# A nanobody against the RelE toxin: reading the interface

A phenylalanine on the N-terminal strand of the target marks this site, at the place where the strand meets a pair of helices. Hydrophobic side chains lie beside it, and charged ones line the rim. The target is the addiction module toxin RelE from Bacillota, and the binder is a nanobody. Every structure and binding outcome described here is a computer prediction, not a measurement.

Target sequence: MNKITFESYKRKNGHDEFIEWIQKLPKKDSAKLLRIIKETEVNGMLVAQRLKWVKKIDTNLYELRSKVGSNIQRAIYFHVVNGRYVITHGFTKKNAKTPLHEIEHAKEIRKEWYNHEN

Starting nanobody: QVQLQESGGGLVQAGGSLRLSCTVSGRTFSTLVMGWFRQAAGKGREFVAAMNLLSGDTYHTDSVKGRFTISKDSAKNTMYLQMNSLKPEDTAVYYCAHAKGLTGDPYNPDSYNWGQGTQVTVSS

Here is the predicted structure of the unmutated complex.
Amino acid sequence: MNKITFESYKRKNGHDEFIEWIQKLPKKDSAKLLRIIKETEVNGMLVAQRLKWVKKIDTNLYELRSKVGSNIQRAIYFHVVNGRYVITHGFTKKNAKTPLHEIEHAKEIRKEWYNHEN
Amino acid sequence: QVQLQESGGGLVQAGGSLRLSCTVSGRTFSTLVMGWFRQAAGKGREFVAAMNLLSGDTYHTDSVKGRFTISKDSAKNTMYLQMNSLKPEDTAVYYCAHAKGLTGDPYNPDSYNWGQGTQVTVSS
């Protein structure tokens, strides 16, 4: 079975939006989101879907889902090939639905990623 | 492709110090774990030290605790291993390690991409 690997998009100037965001979260929130990412890498997407850690939000866009008390964190990612996945960014959820601007931002990052790789 | 270049190795007398550097270049992945492994002649690669970039937590194998310090300069994309109070048993090729993904087991050599290695030789 192929190993699942998450990476986060790092711009040429060295900025990684996901890493910069997660560093500012409360320790319990960042620790839980990172544990969910690690457990998804270890257990696979089928298990992650059953545990409601991941959800499809658009064509080749998915979210990792984490909650600590009333604090709701999301990380949007897309699939590249085989077991390779790229996180575009994270955000703190304030509404029941993922805001449209977060989905559009993820699409912009995915486009940048593909142009960068070509 | 991630490219890792180690430097700073060499010959040093027991009790001396060396600072190893690892520069990360090429297409890079953001990762939470970077580290150092070493390989003595005729032996497998062994864990030396690792750093979680988010928490700043460091992990060291018991034989180097208190003597080796891992650190990173984010502005230069460079990781360091400061090696003090060197002993002959520290003689090995030292490899910089960059996790293959965002997370991973810091102690597992299969979780990493590797550099070419730099030789450290500690004479008595």

Residues are numbered sequentially along each chain, without an antibody numbering scheme. The phenylalanine is target Phe6, and the helices present Phe18, Ile19, Ile22 and Gln23 on one side and Leu34, Ile37, Lys38 and Glu41 on the other. Each trial mutates the template, meaning the best design so far, and is compared with it.

## CDR1, CDR3 and the N-terminal strand

Trial 1 changes binder Ser30 to Ala in CDR1. The serine donates a hydrogen bond to target Asp16 and rests against that residue and Ile19. Predicted binding is reduced, and the mutation is dropped. The variant has no reliable modelled placement, so its contacts are unknown. Alanine may give up the hydroxyl's bond without offering anything in exchange.

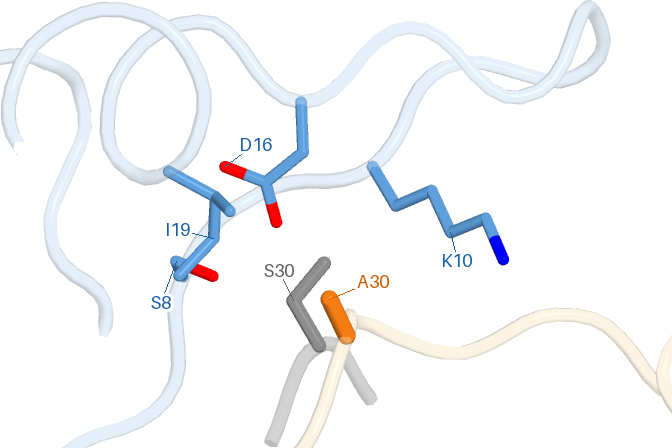
Binder Ser30 to Ala near target Ser8, Lys10, Asp16 and Ile19, with the old side chain in gray, the new one in orange and target residues in blue. Each close-up shows one of several predicted models, with close polar atoms joined by dashes; the discussion ignores those that don't recur across predictions.

Trial 2 combines two CDR1 mutations, Arg27 to Gln and Ser30 to Trp. Arg27 forms a salt bridge with target Glu117, while Ser30 holds its contacts with Asp16 and Ile19. The pair has lower predicted affinity and is not kept. How it would sit on the target is uncertain. Glutamine removes a charge and tryptophan may crowd the serine's space, but the two effects cannot be separated.

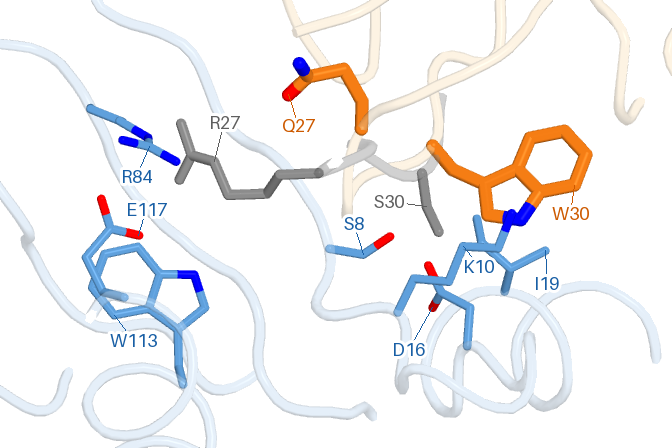
Binder Arg27 to Gln and Ser30 to Trp, with target residues including Asp16, Ile19 and Glu117.

In trial 3, CDR3 residue Leu102 becomes Thr. The leucine makes a main-chain hydrogen bond with target Phe6, and its side chain nestles against Phe6 and Phe18. Predicted binding is sharply reduced, so leucine stays. No dependable complex emerges. Threonine retains the backbone groups needed for the bond, which suggests that its shorter, more polar side chain is a poor partner for the aromatic rings.

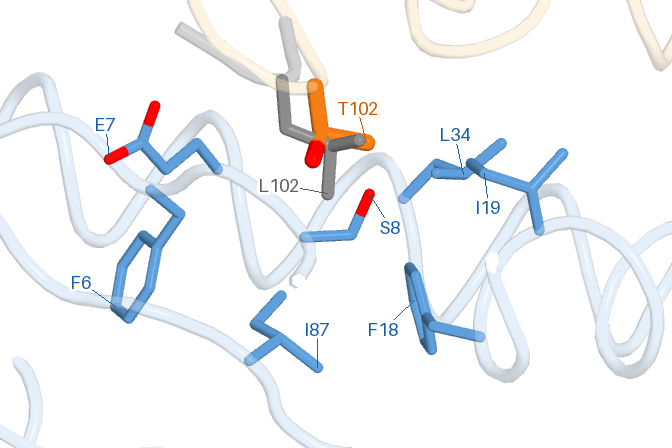
Binder Leu102 to Thr, with target Phe6, Phe18 and their neighbors.

Trial 4 tests Ser30 to Gly, removing the side chain that touches target Asp16 and Ile19. Predicted binding is essentially unchanged, and the template keeps its serine. Gly30 forms a backbone-to-backbone hydrogen bond with target Ser8, and binder Leu102 gains contact with Ile19. The serine's bond is therefore replaceable in the model. Glycine's flexibility may let the loop find a compensating arrangement that alanine cannot.

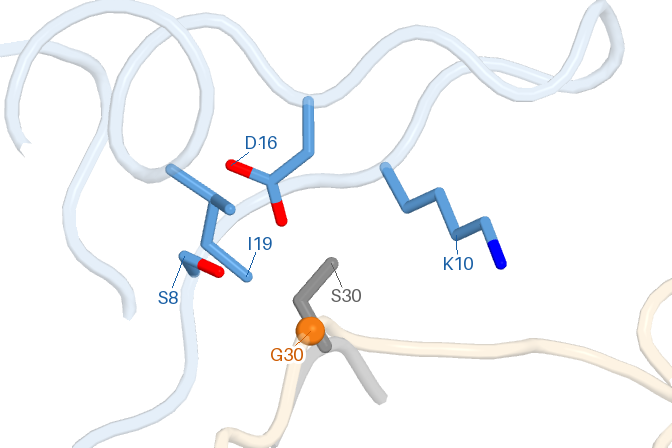
Binder Ser30 to Gly beside target Ser8, Lys10, Asp16 and Ile19.

Trial 5 mutates Ser30 to Arg, placing a long, positive side chain where the hydroxyl bonds to target Asp16. Predicted affinity is lower, and the template is unaltered. The model cannot place this variant with confidence. Although an acid is nearby, arginine may simply be too large to use it from this position.

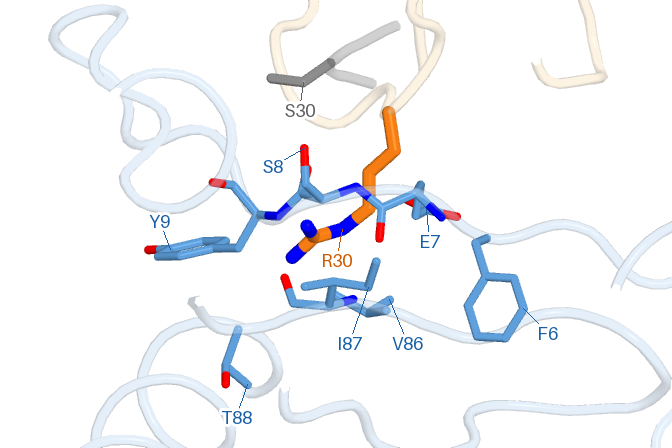
Binder Ser30 to Arg, laid onto the earlier design's pose, with target Phe6 through Tyr9 and Val86 through Thr88.

## The helical face and its borders

Trial 6 pairs Leu54 to Gly in CDR2 with Thr103 to Ile in CDR3. Leu54 lies against target Ile22 and Gln23, and Thr103 hydrogen bonds to target Glu41. Together the mutations reduce predicted binding, and neither is retained. The resulting geometry is too uncertain to read. One mutation removes a packing side chain and the other a hydroxyl, so either or both could be responsible.

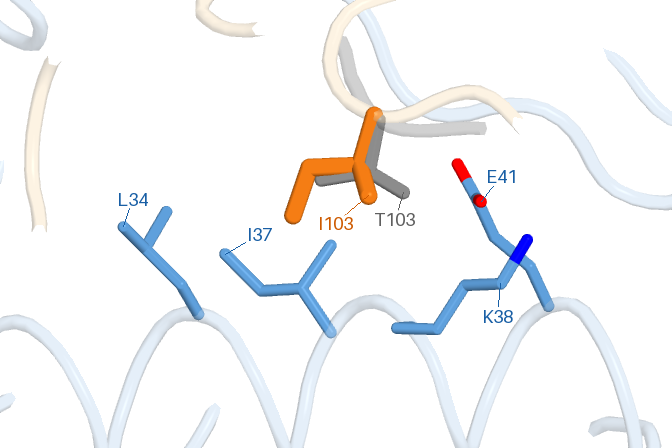
Binder Thr103 to Ile, with target Leu34, Ile37, Lys38 and Glu41.

Trial 7 changes Thr103 to Met on its own, again giving up the hydroxyl that bonds to target Glu41. Predicted binding is improved, and this design becomes the template. Met103 settles against target Leu34, Ile37 and Lys38. Lysine has a long hydrocarbon stem beneath its charged tip, so these residues can form a largely nonpolar surface. Covering it with a long, flexible side chain appears to be worth more than the threonine's hydrogen bond.

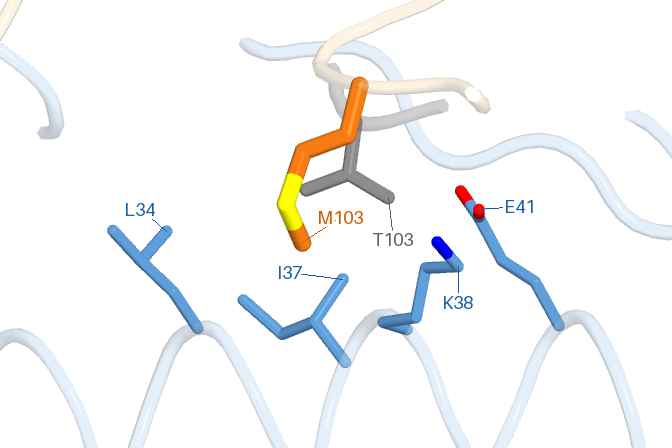
Binder Thr103 to Met among target Leu34, Ile37, Lys38 and Glu41.

Trial 8 introduces Thr28 to Ile in CDR1 and Gly101 to Tyr in CDR3. Thr28 only grazes target Lys10, and Gly101 makes slight contact with target Thr5 and Phe6. Predicted affinity is much lower, and the Met103 template stands. There is no trustworthy structure to inspect. A tyrosine could disturb the backbone next to Leu102, and isoleucine removes a polar group near a lysine, but this trial isolates neither.

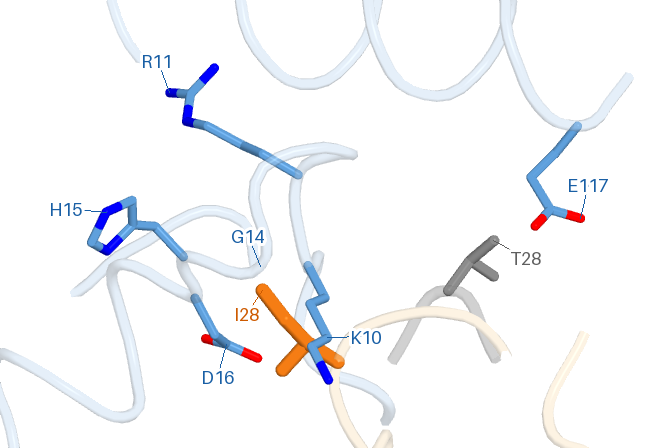
Binder Thr28 to Ile, laid onto the earlier design's pose, with target residues including Lys10, Arg11 and Asp16.

Trial 9 shortens Leu54 to Val. In the current template, this CDR2 leucine leans on target Gln23. The result is a large reduction in predicted binding, and the mutation is discarded. The variant finds no convincing position on the target. Valine is still hydrophobic, but it is shorter and branches closer to the backbone, so reach and shape probably matter here.

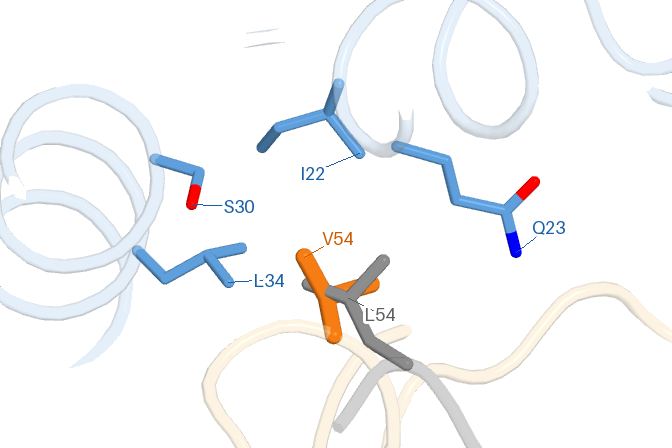
Binder Leu54 to Val, with the target's Ile22, Gln23, Ser30 and Leu34.

Trial 10 replaces Met103 with Val, at the position that contacts target Leu34, Ile37 and Lys38. Predicted affinity is lower, so methionine remains. Val103 still meets Ile37 and Lys38 but no longer reaches Leu34. Binder Leu102 gains packing with target Phe6, evidently without making up the difference. The likely lesson is that position 103 needs length as well as nonpolar character.

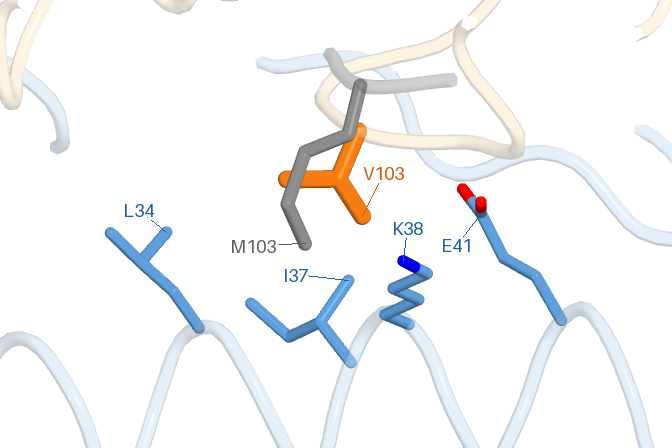
Binder Met103 to Val, with target Leu34, Ile37, Lys38 and Glu41.

Trial 11 makes Ser30 to Gly together with Leu54 to Met. In the template, Ser30 bonds to target Asp16 and touches Ile19, while Leu54 contacts Gln23. Predicted binding is reduced, and both mutations are left behind. The model offers no firm arrangement for the pair. Glycine alone was neutral in trial 4, which casts suspicion on the methionine, but that test used an earlier template and cannot settle the question.

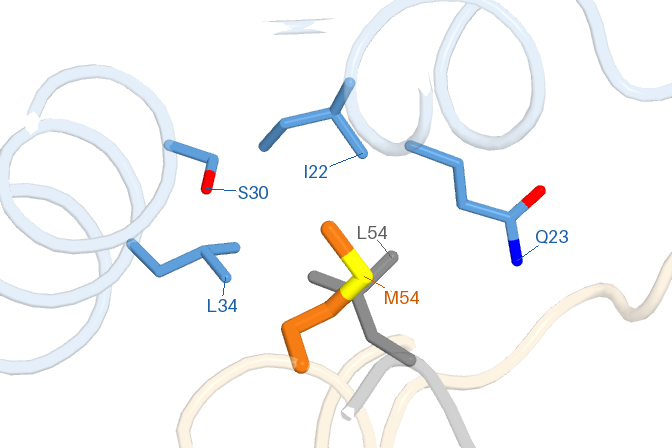
Binder Leu54 to Met, with the target's Ile22, Gln23, Ser30 and Leu34.

Trial 12 takes Leu54 to Ala, trimming the side chain that meets target Gln23 to a methyl group. Predicted affinity falls steeply, and the leucine is kept. Again the binding geometry is unresolved. As with valine, the smaller residue probably fails to span the gap to the helix. Leucine seems to contribute more than its modest contact would suggest.

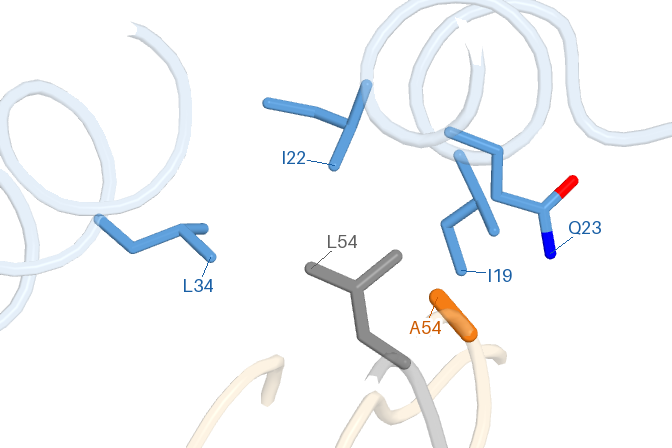
Binder Leu54 to Ala near target Ile19, Ile22, Gln23 and Leu34.

Trial 13 makes two CDR3 mutations, Met103 to Phe and Asp105 to Tyr. Met103 covers target Leu34, Ile37 and Lys38, whereas Asp105 has no consistent contact with the target. Predicted binding is improved, and both mutations enter the template. Phe103 keeps the methionine's partners, while Tyr105 lies against target Lys38 and Val42 and hydrogen bonds to Glu41. Elsewhere, binder Leu102 gains packing with Phe6 but loses Phe18, and binder Leu32 loses Ile19.

The aromatic pair plausibly extends coverage along the helix, with tyrosine restoring a bond to the glutamate that Thr103 once engaged. Removing an aspartate near that glutamate may also help. Neither mutation is tested alone, so the gain belongs to the pair.

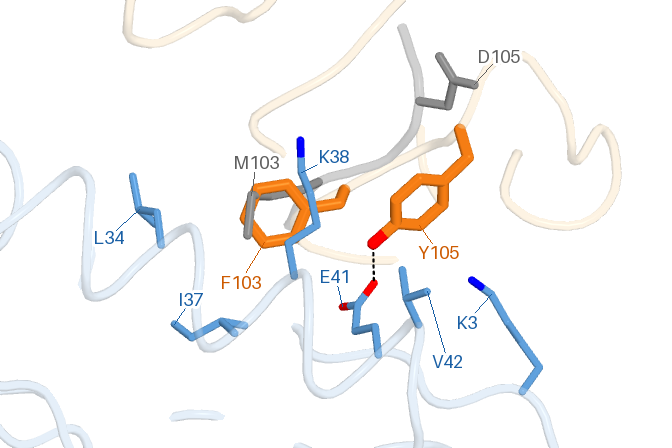
Binder Met103 to Phe and Asp105 to Tyr, with target Lys3, Leu34, Ile37, Lys38, Glu41 and Val42.

## The strand and its charged neighbors

Trial 14 changes Ser111 to Glu in CDR3. The serine has no lasting contact with the target. Predicted binding is greatly reduced, and the template keeps Ser111. Yet Glu111 forms a salt bridge with target Lys3, and binder Leu32 regains contact with Ile19. These contacts do not explain the loss, and they show that a new ion pair is no guarantee of higher predicted affinity.

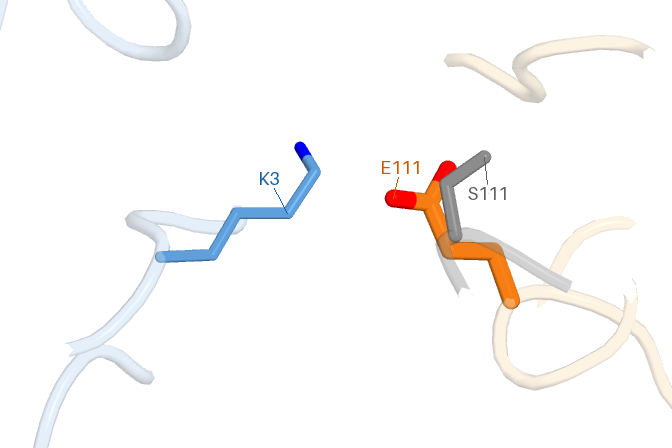
Binder Ser111 to Glu beside target Lys3.

Trial 15 mutates Leu102 to Ala. In this template the leucine engages target Phe6 through both its backbone hydrogen bond and its side chain. Predicted affinity is far lower, and the mutation is rejected. No reliable complex is obtained. Nonpolar alanine fares poorly just as polar threonine did, which points to leucine's size and shape as the likely requirement.

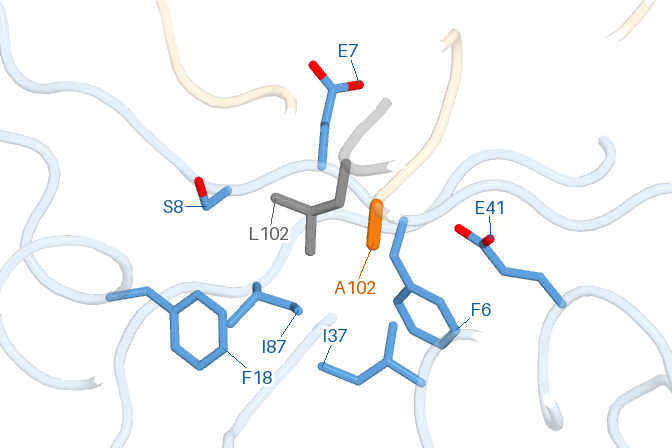
Binder Leu102 to Ala, with target residues including Phe6, Phe18, Ile37 and Ile87.

Trial 16 changes Phe29 to Arg in CDR1, where the aromatic ring rests against target Glu7. Predicted affinity is higher, and the arginine is carried forward. Arg29 preserves the packing and adds a salt bridge to Glu7. It also comes close to the like charge of target Arg84, a cost the ion pair apparently outweighs. Arginine probably suits this spot because its stem supplies contact while its tip complements the acid.

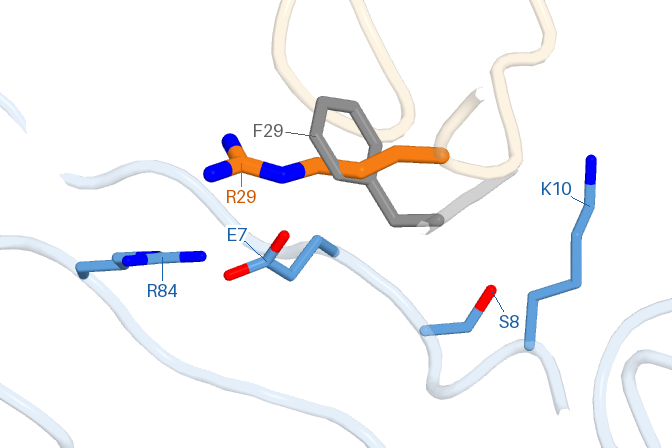
Binder Phe29 to Arg, with target Glu7, Ser8, Lys10 and Arg84.

## What the predictions favor

The best design overall comes from trial 16 and differs from the start by Phe29 to Arg, Thr103 to Phe and Asp105 to Tyr. Its predicted binding is greatly improved over the starting nanobody, and its interface is modelled with confidence.

Final nanobody: QVQLQESGGGLVQAGGSLRLSCTVSGRTRSTLVMGWFRQAAGKGREFVAAMNLLSGDTYHTDSVKGRFTISKDSAKNTMYLQMNSLKPEDTAVYYCAHAKGLFGYPYNPDSYNWGQGTQVTVSS

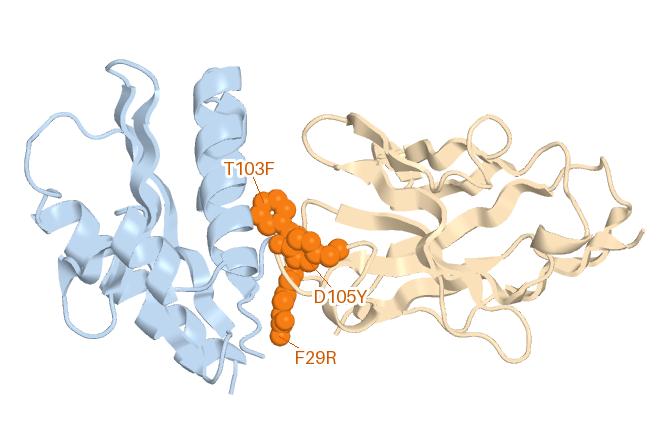
The whole final complex, with the target in pale blue, the binder in pale orange and the side chains that differ from the start as orange spheres.

The predictions favor keeping binder Leu102, which bonds to the backbone of target Phe6 and contacts Phe6 and Glu7, and binder Leu54, which meets target Gln23. Along the helix they favor a large hydrophobic residue at binder position 103, spanning target Leu34, Ile37 and Lys38. Methionine serves, and phenylalanine paired with Tyr105 does better, extending the interface to Glu41 and Val42.

In CDR1, the predictions favor arginine at position 29 opposite target Glu7, and serine at position 30 by target Asp16, with glycine tolerated on the starting template. In the final model, binder Thr28 also hydrogen bonds to target Lys10, and binder Leu32 contacts target Leu34.

The changes to avoid are smaller residues at binder positions 54 and 102, valine at 103, alanine or bulky residues at 30, and glutamate at 111. Mutations at 27, 28 and 101 lower predicted affinity in combinations, so they call for caution until tested singly.